Mutating a minibinder against ribosomal protein uL29

The starting design was a helical minibinder of 86 residues that rested its third and fourth helices against a helical face of large ribosomal subunit protein uL29 from Chloroflexota. All structures and outcomes described here were computational predictions, not laboratory measurements.

Target sequence: MKTEEIRKLTIDKIEEEIEDAREKLMRMRFQIATGELKDQNLPRTTRREIARLLTVLREKRAEPKTEGEA

Starting design: SLIEEMLKTKEGKIELLKIILKALKDEKESPIYKFVDETLKEVEEEKIPDQEIKDSLRFMIKQLKKQPKMFKKVMEEVEKEHEENN

On the binder's helix 3, P31 lay against target F30 and T34, K34 against target A33, and F35 against target R29 and F30. Binder T39 and S56 hydrogen-bonded to target R29, while binder E42 and E52 formed salt bridges with it. From helix 4, E52 also reached target L25, M26 and R47, Q51 touched target R22, and D55 paired with that arginine beside target M26. Binder F59 covered target M26, R27 and F30, and binder M60 also met F30.

Each mutant was compared with the incumbent, the best design up to that point. All mutations were in the binder.

The first mutant, Q51R with F59A, was expected to bind about as well as the starting design. Binder R51 brought a positive charge close to target R22, A59 gave up the phenylalanine's contacts, and binder D55 lost its salt bridge. Binder F35 gained contact with target M26, perhaps compensating in part, but the contacts did not explain why so much loss was tolerated. The starting design remained the incumbent.

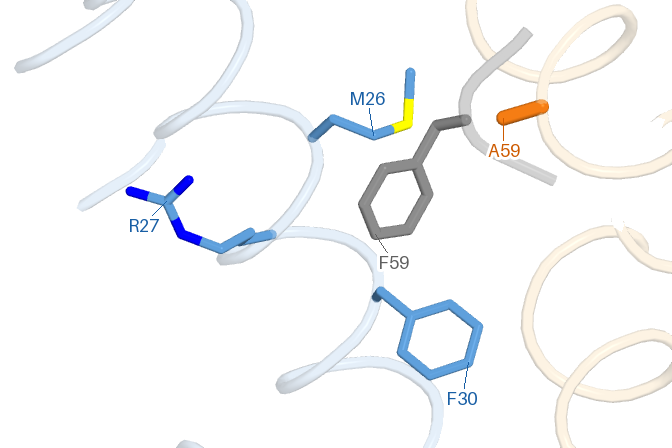
F59A beside target M26, R27 and F30, with the old side chain in gray, the new one in orange and target residues in blue. These views use one predicted model apiece and draw its polar contacts as dashes; the text goes by what most predictions agree on, which may be fewer bonds.

Combining I32L, E52Y, D55Q and F59Y gave what was expected to be a far weaker binder, with no reliable placement on the target. Binder E52 and D55 had supplied negative charges to target R29, R47 and R22. Neutral replacements could not form those salt bridges, a plausible cost, though the other mutations may have contributed.

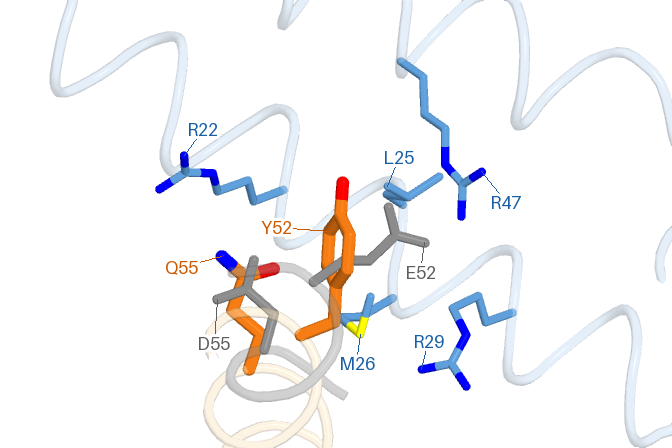
E52Y and D55Q near target R22, L25, M26, R29 and R47.

With E42Q, S56N, F59L and M60G, the mutant was expected to bind much more weakly, and its position was uncertain. These mutations altered binder side chains that had held target R29 and covered target F30. Glycine also tends to destabilize helices, so either the interface or helix 4 itself could have suffered.

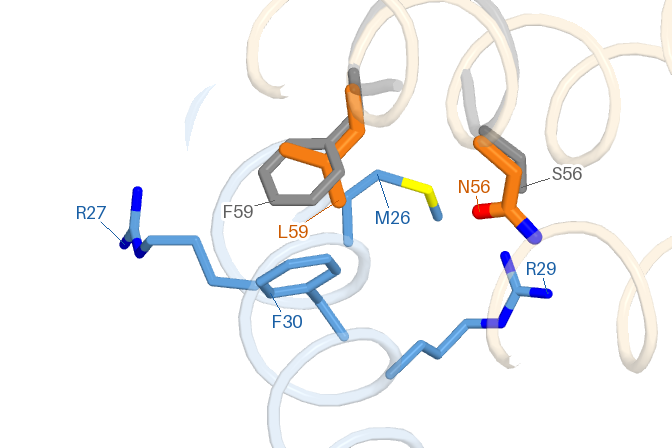
F59L and S56N, overlaid on the incumbent's pose, with target M26, R27, R29 and F30.

The pair I32R and Q63N was expected to make a weaker binder. Binder position 32 only grazed target F30 before and after, position 63 had no lasting contact in either form, and binder E52 slipped off target M26. Putting a charge in place of a hydrophobic isoleucine may have disturbed the binder's own packing, but the contacts offered little explanation.

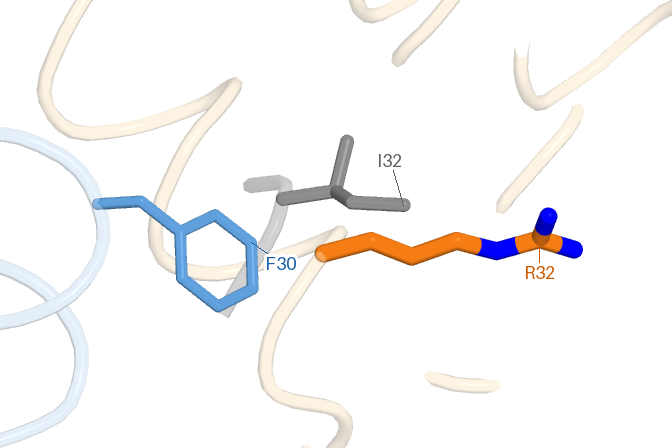
I32R beside target F30.

A far weaker binder was expected from F35D with F59W, for which no dependable pose emerged. Both binder phenylalanines had lain against target F30. Aspartate offered a charge where an oily ring had been, and tryptophan needed more room, so the pair probably spoiled this hydrophobic patch.

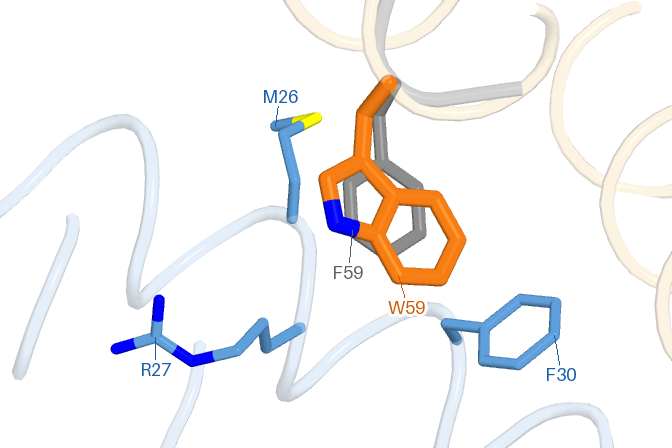
F59W, superimposed on the incumbent's pose, with target M26, R27 and F30.

The mutant carrying Q51W, E52M, S56Y and F59E was also expected to be a much weaker binder and could not be placed with confidence. Methionine removed binder E52's charge from target R29 and R47, while tyrosine put a bulky ring where the small S56 had hydrogen-bonded to R29. Glutamate at binder position 59 also seemed ill suited to target M26 and F30. No single cause could be separated out.

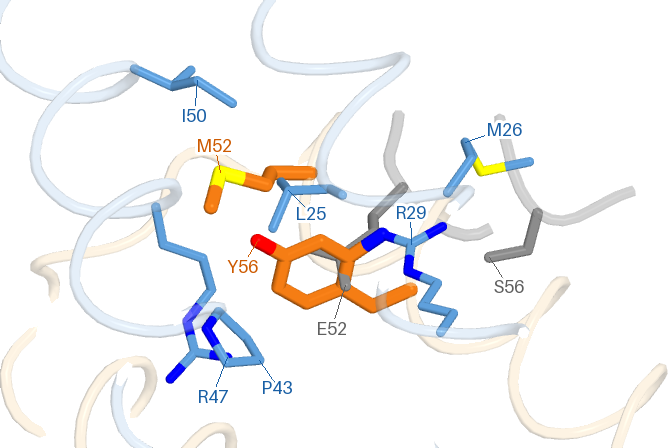
E52M and S56Y among target L25, M26, R29, P43, R47 and I50.

Together, E52P and D55G were expected to weaken binding greatly, and the mutant found no convincing pose. It lacked the helix 4 acids that had paired with target R22, R29 and R47. Proline and glycine are also poor helix formers, so lost charge and a distorted backbone were both possible causes.

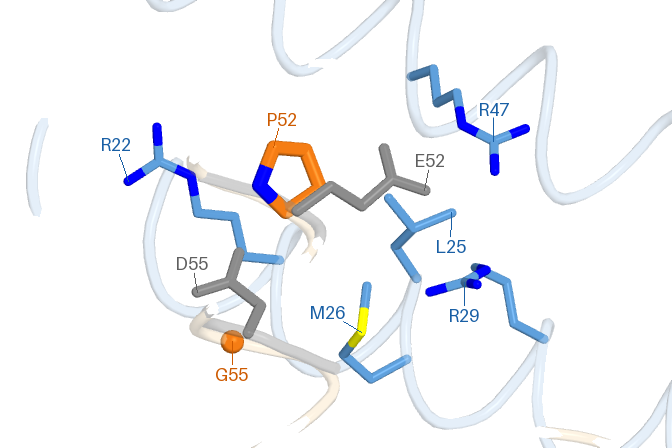
E52P and D55G, laid over the incumbent's pose, with target R22, L25, M26, R29 and R47.

Introducing E38Q and E42M produced what was expected to be a stronger binder. On helix 3, E38 had made no lasting contact, whereas Q38 hydrogen-bonded to both the backbone and the side chain of target R29 and lay against R29 and A33. Binder M42 traded a salt bridge for packing on the same arginine. A glutamine amide can both donate and accept hydrogen bonds, and methionine can lie along an arginine's carbon chain, so the pair probably fitted R29 more closely than the acids had. This mutant became the incumbent.

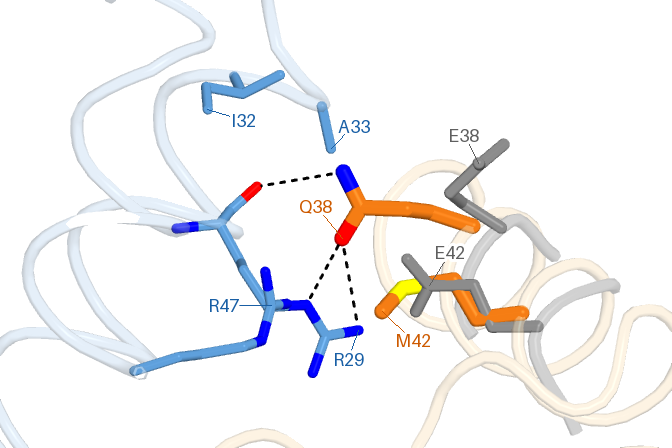
E38Q and E42M around target R29, I32, A33 and R47.

Adding Q63L and F71Y was expected to leave binding essentially unchanged. Binder L63 settled against target F30, which glutamine had only brushed, while position 71 on helix 5 stayed out of the interface. The new contact was probably either worth little or offset by the tyrosine, and the incumbent kept its place.

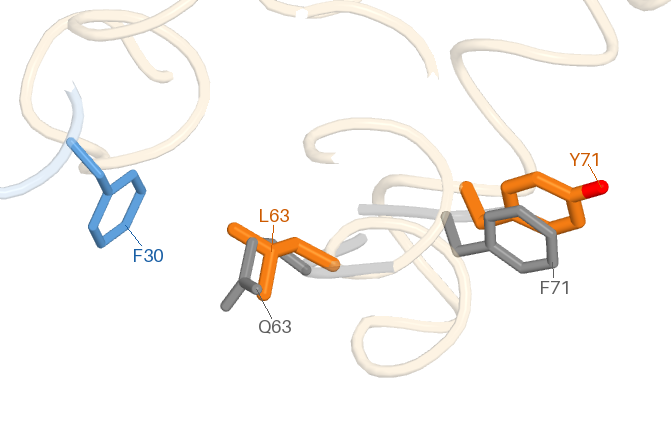
Q63L and F71Y, shown with target F30.

P31N with F59S was expected to give a far weaker binder, with no trustworthy pose. Binder P31 and F59 had both met target F30, with P31 also touching target T34. Since alanine at position 59 had been tolerated in the first mutant, losing the ring alone seemed an insufficient explanation. Losing the proline, or placing polar groups on both sides of F30, may have mattered more.

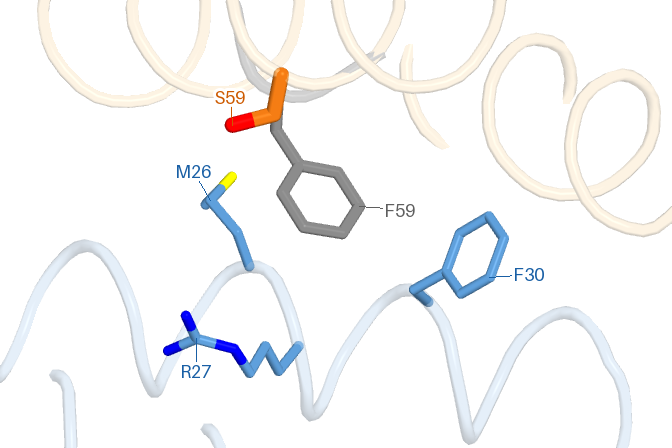
F59S, overlaid on the incumbent's pose, with target M26, R27 and F30.

The combination of A23G, D37K, Q63L and M70Q was expected to be a stronger binder. Only L63 gained a contact, again laying its hydrophobic side chain against target F30. Binder positions 23, 37 and 70, on helices 2, 3 and 5, had no persistent contact before or after. Because Q63L had brought no gain alongside F71Y, it could not take sole credit, and the other mutations may have acted through the binder's fold. All four were carried forward in the new incumbent.

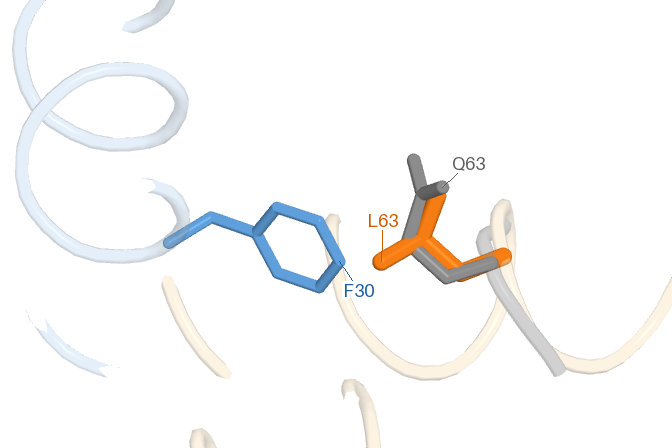
Q63L next to target F30.

M42Y and L63V together were expected to yield a weaker binder. Binder Y42 still lay against target R29, but V63 no longer reached target F30. Valine is shorter than leucine and less comfortable in a helix, which could account for the decline, although the rigid tyrosine may also have fitted less well than methionine.

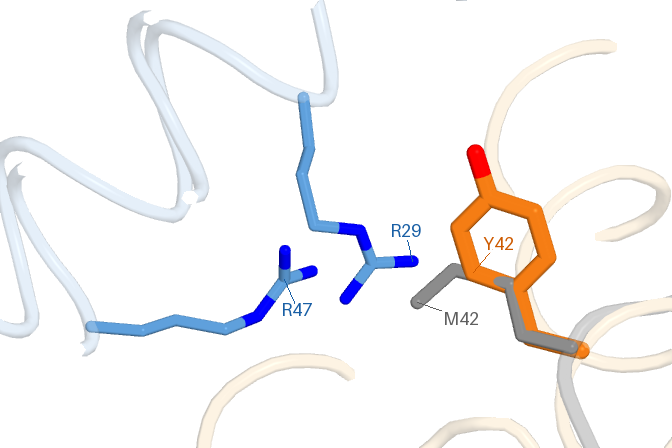
M42Y beside target R29 and R47.

The mutant with Q38A and M42E was expected to be a much weaker binder. Binder A38 could not make glutamine's hydrogen bonds to target R29 and scarcely reached target A33. Binder E42 restored the original salt bridge, yet binder P31 lost target T34 and binder K34 lost target A33. This suggested that the Q38 and M42 pair seated helix 3 in a way the salt bridge could not replace.

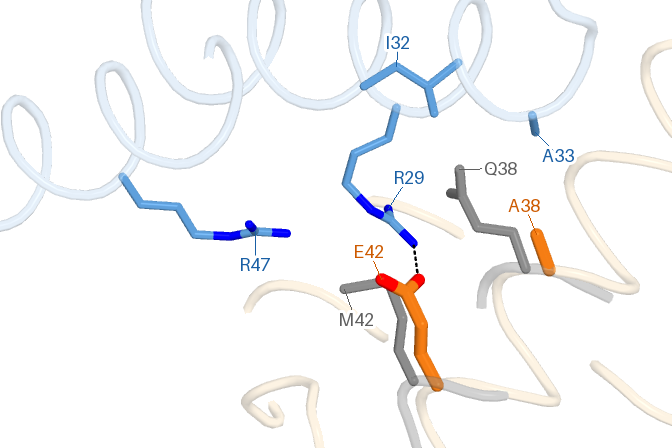
Q38A and M42E around target R29, I32, A33 and R47.

For F35I with D55E, the expectation was a far weaker binder, and no pose was well supported. Binder F35 had spread across target R29, F30 and A33, while binder D55 had paired with target R22 and touched M26. The mutations preserved hydrophobicity and charge respectively, so the shape of the ring or the length of the acid probably mattered.

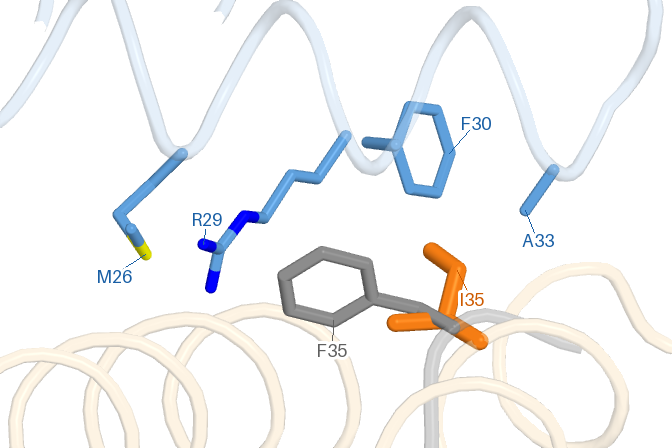
F35I beside target M26, R29, F30 and A33.

Making E29D, M42E, E45K and I48V together was expected to give a weaker binder. Binder positions 29 and 45 stayed clear of the target, and the loop residue V48 lost isoleucine's faint touch on target R29. Binder E42 again formed its salt bridge, but binder Q38 lost its hydrogen bond to the R29 backbone, and the contacts with target A33 and T34 from binder K34 and P31 disappeared. Both mutants containing M42E had thus loosened helix 3, which hinted that methionine helped position it.

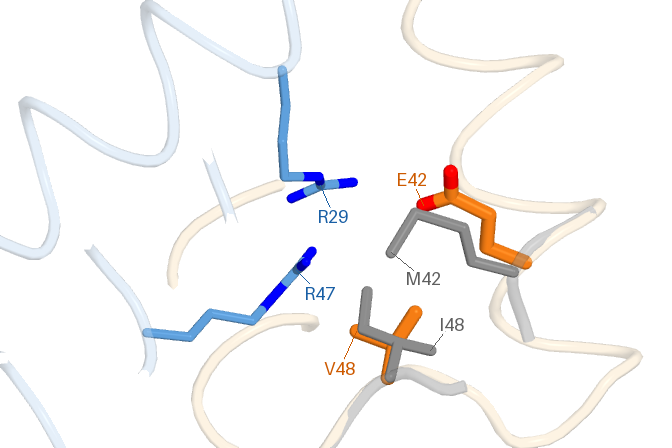
M42E and I48V near target R29 and R47.

A much weaker binder was expected from P31L, I32V, F35S and S56H, whose placement was unreliable. The first three mutations reshaped the part of helix 3 facing target F30, with serine removing a broad hydrophobic surface. Histidine at binder position 56 may also have crowded target R29.

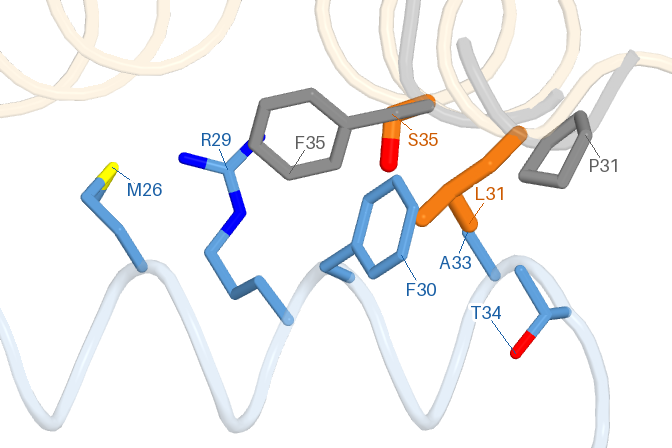
F35S and P31L, superimposed on the incumbent's pose, with target M26, R29, F30, A33 and T34.

The set I32L, K34D, E52K and S56G was expected to bind far more weakly and gave no credible pose. Binder K52 reversed the charge facing target R29 and R47, making repulsion a likely contributor. Binder G56 also lacked serine's hydroxyl, and D34 lacked the long lysine chain that had rested on target A33.

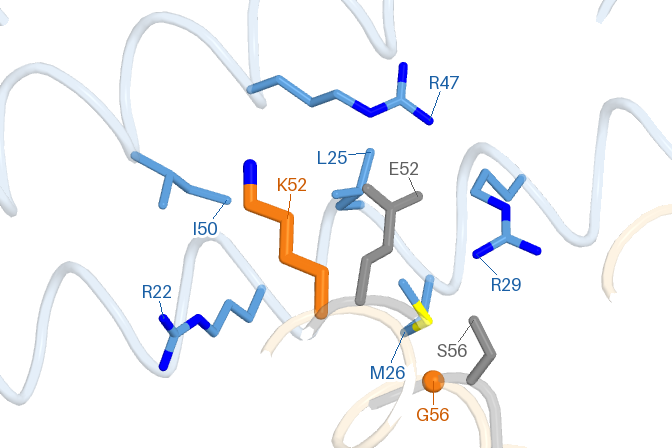
E52K and S56G, laid over the incumbent's pose, with target R22, L25, M26, R29, R47 and I50.

F35W with F59Y was expected to be a far weaker binder. Binder W35 added target M26 to its contacts, and binder K62 gained a salt bridge with target E23. However, binder Y59 lost target F30, K34 lost target A33, and Q38 lost its hydrogen bonds to target R29. The larger rings apparently shifted the binder away from the arrangement that supported those interactions.

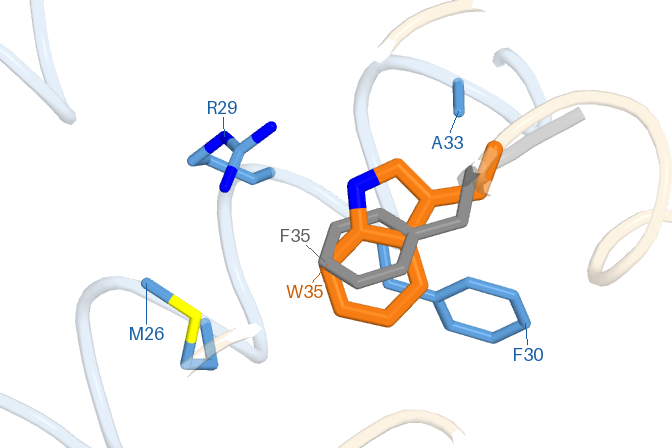
F35W beside target M26, R29, F30 and A33.

The best design overall therefore carried A23G, D37K, E38Q, E42M, Q63L and M70Q. It had a confidently modelled interface and was expected to be a far stronger binder than the starting design.

Final design: SLIEEMLKTKEGKIELLKIILKGLKDEKESPIYKFVKQTLKMVEEEKIPDQEIKDSLRFMIKLLKKQPKQFKKVMEEVEKEHEENN

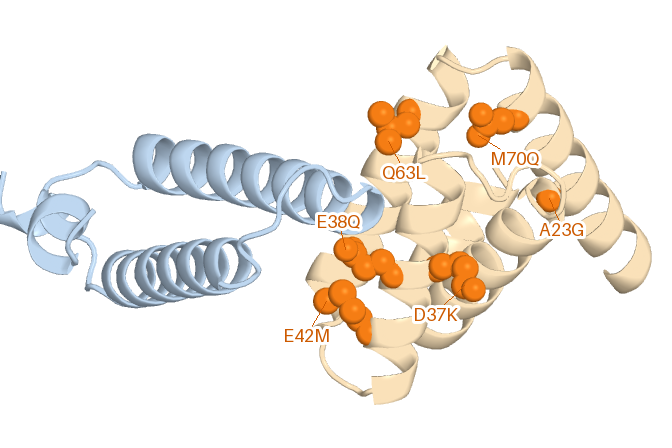
The final complex, with the target in pale blue, the binder in pale orange and side chains that differ from the start as orange spheres.

The predictions favored a binder that surrounded target R29 with mixed chemistry: an amide at binder position 38, a flexible hydrophobic chain at 42, small hydroxyl side chains at 39 and 56, and an acid at 52 that also reached target R47. Binder D55 supplied the acid for target R22. Around target M26, F30 and A33, they favored hydrophobic packing from binder P31, F35, F59 and L63, although F59 proved dispensable in one combination.

They disfavored mutants that removed or reversed the charge at binder position 52, replaced F35 or S56, restored glutamate at 42, or put proline or glycine into the contacting part of helix 4. Because mutations always came in groups, these were tendencies rather than isolated effects. Overall, the predictions favored close-fitting side chains around target R29 and F30 over larger rings or an extra salt bridge.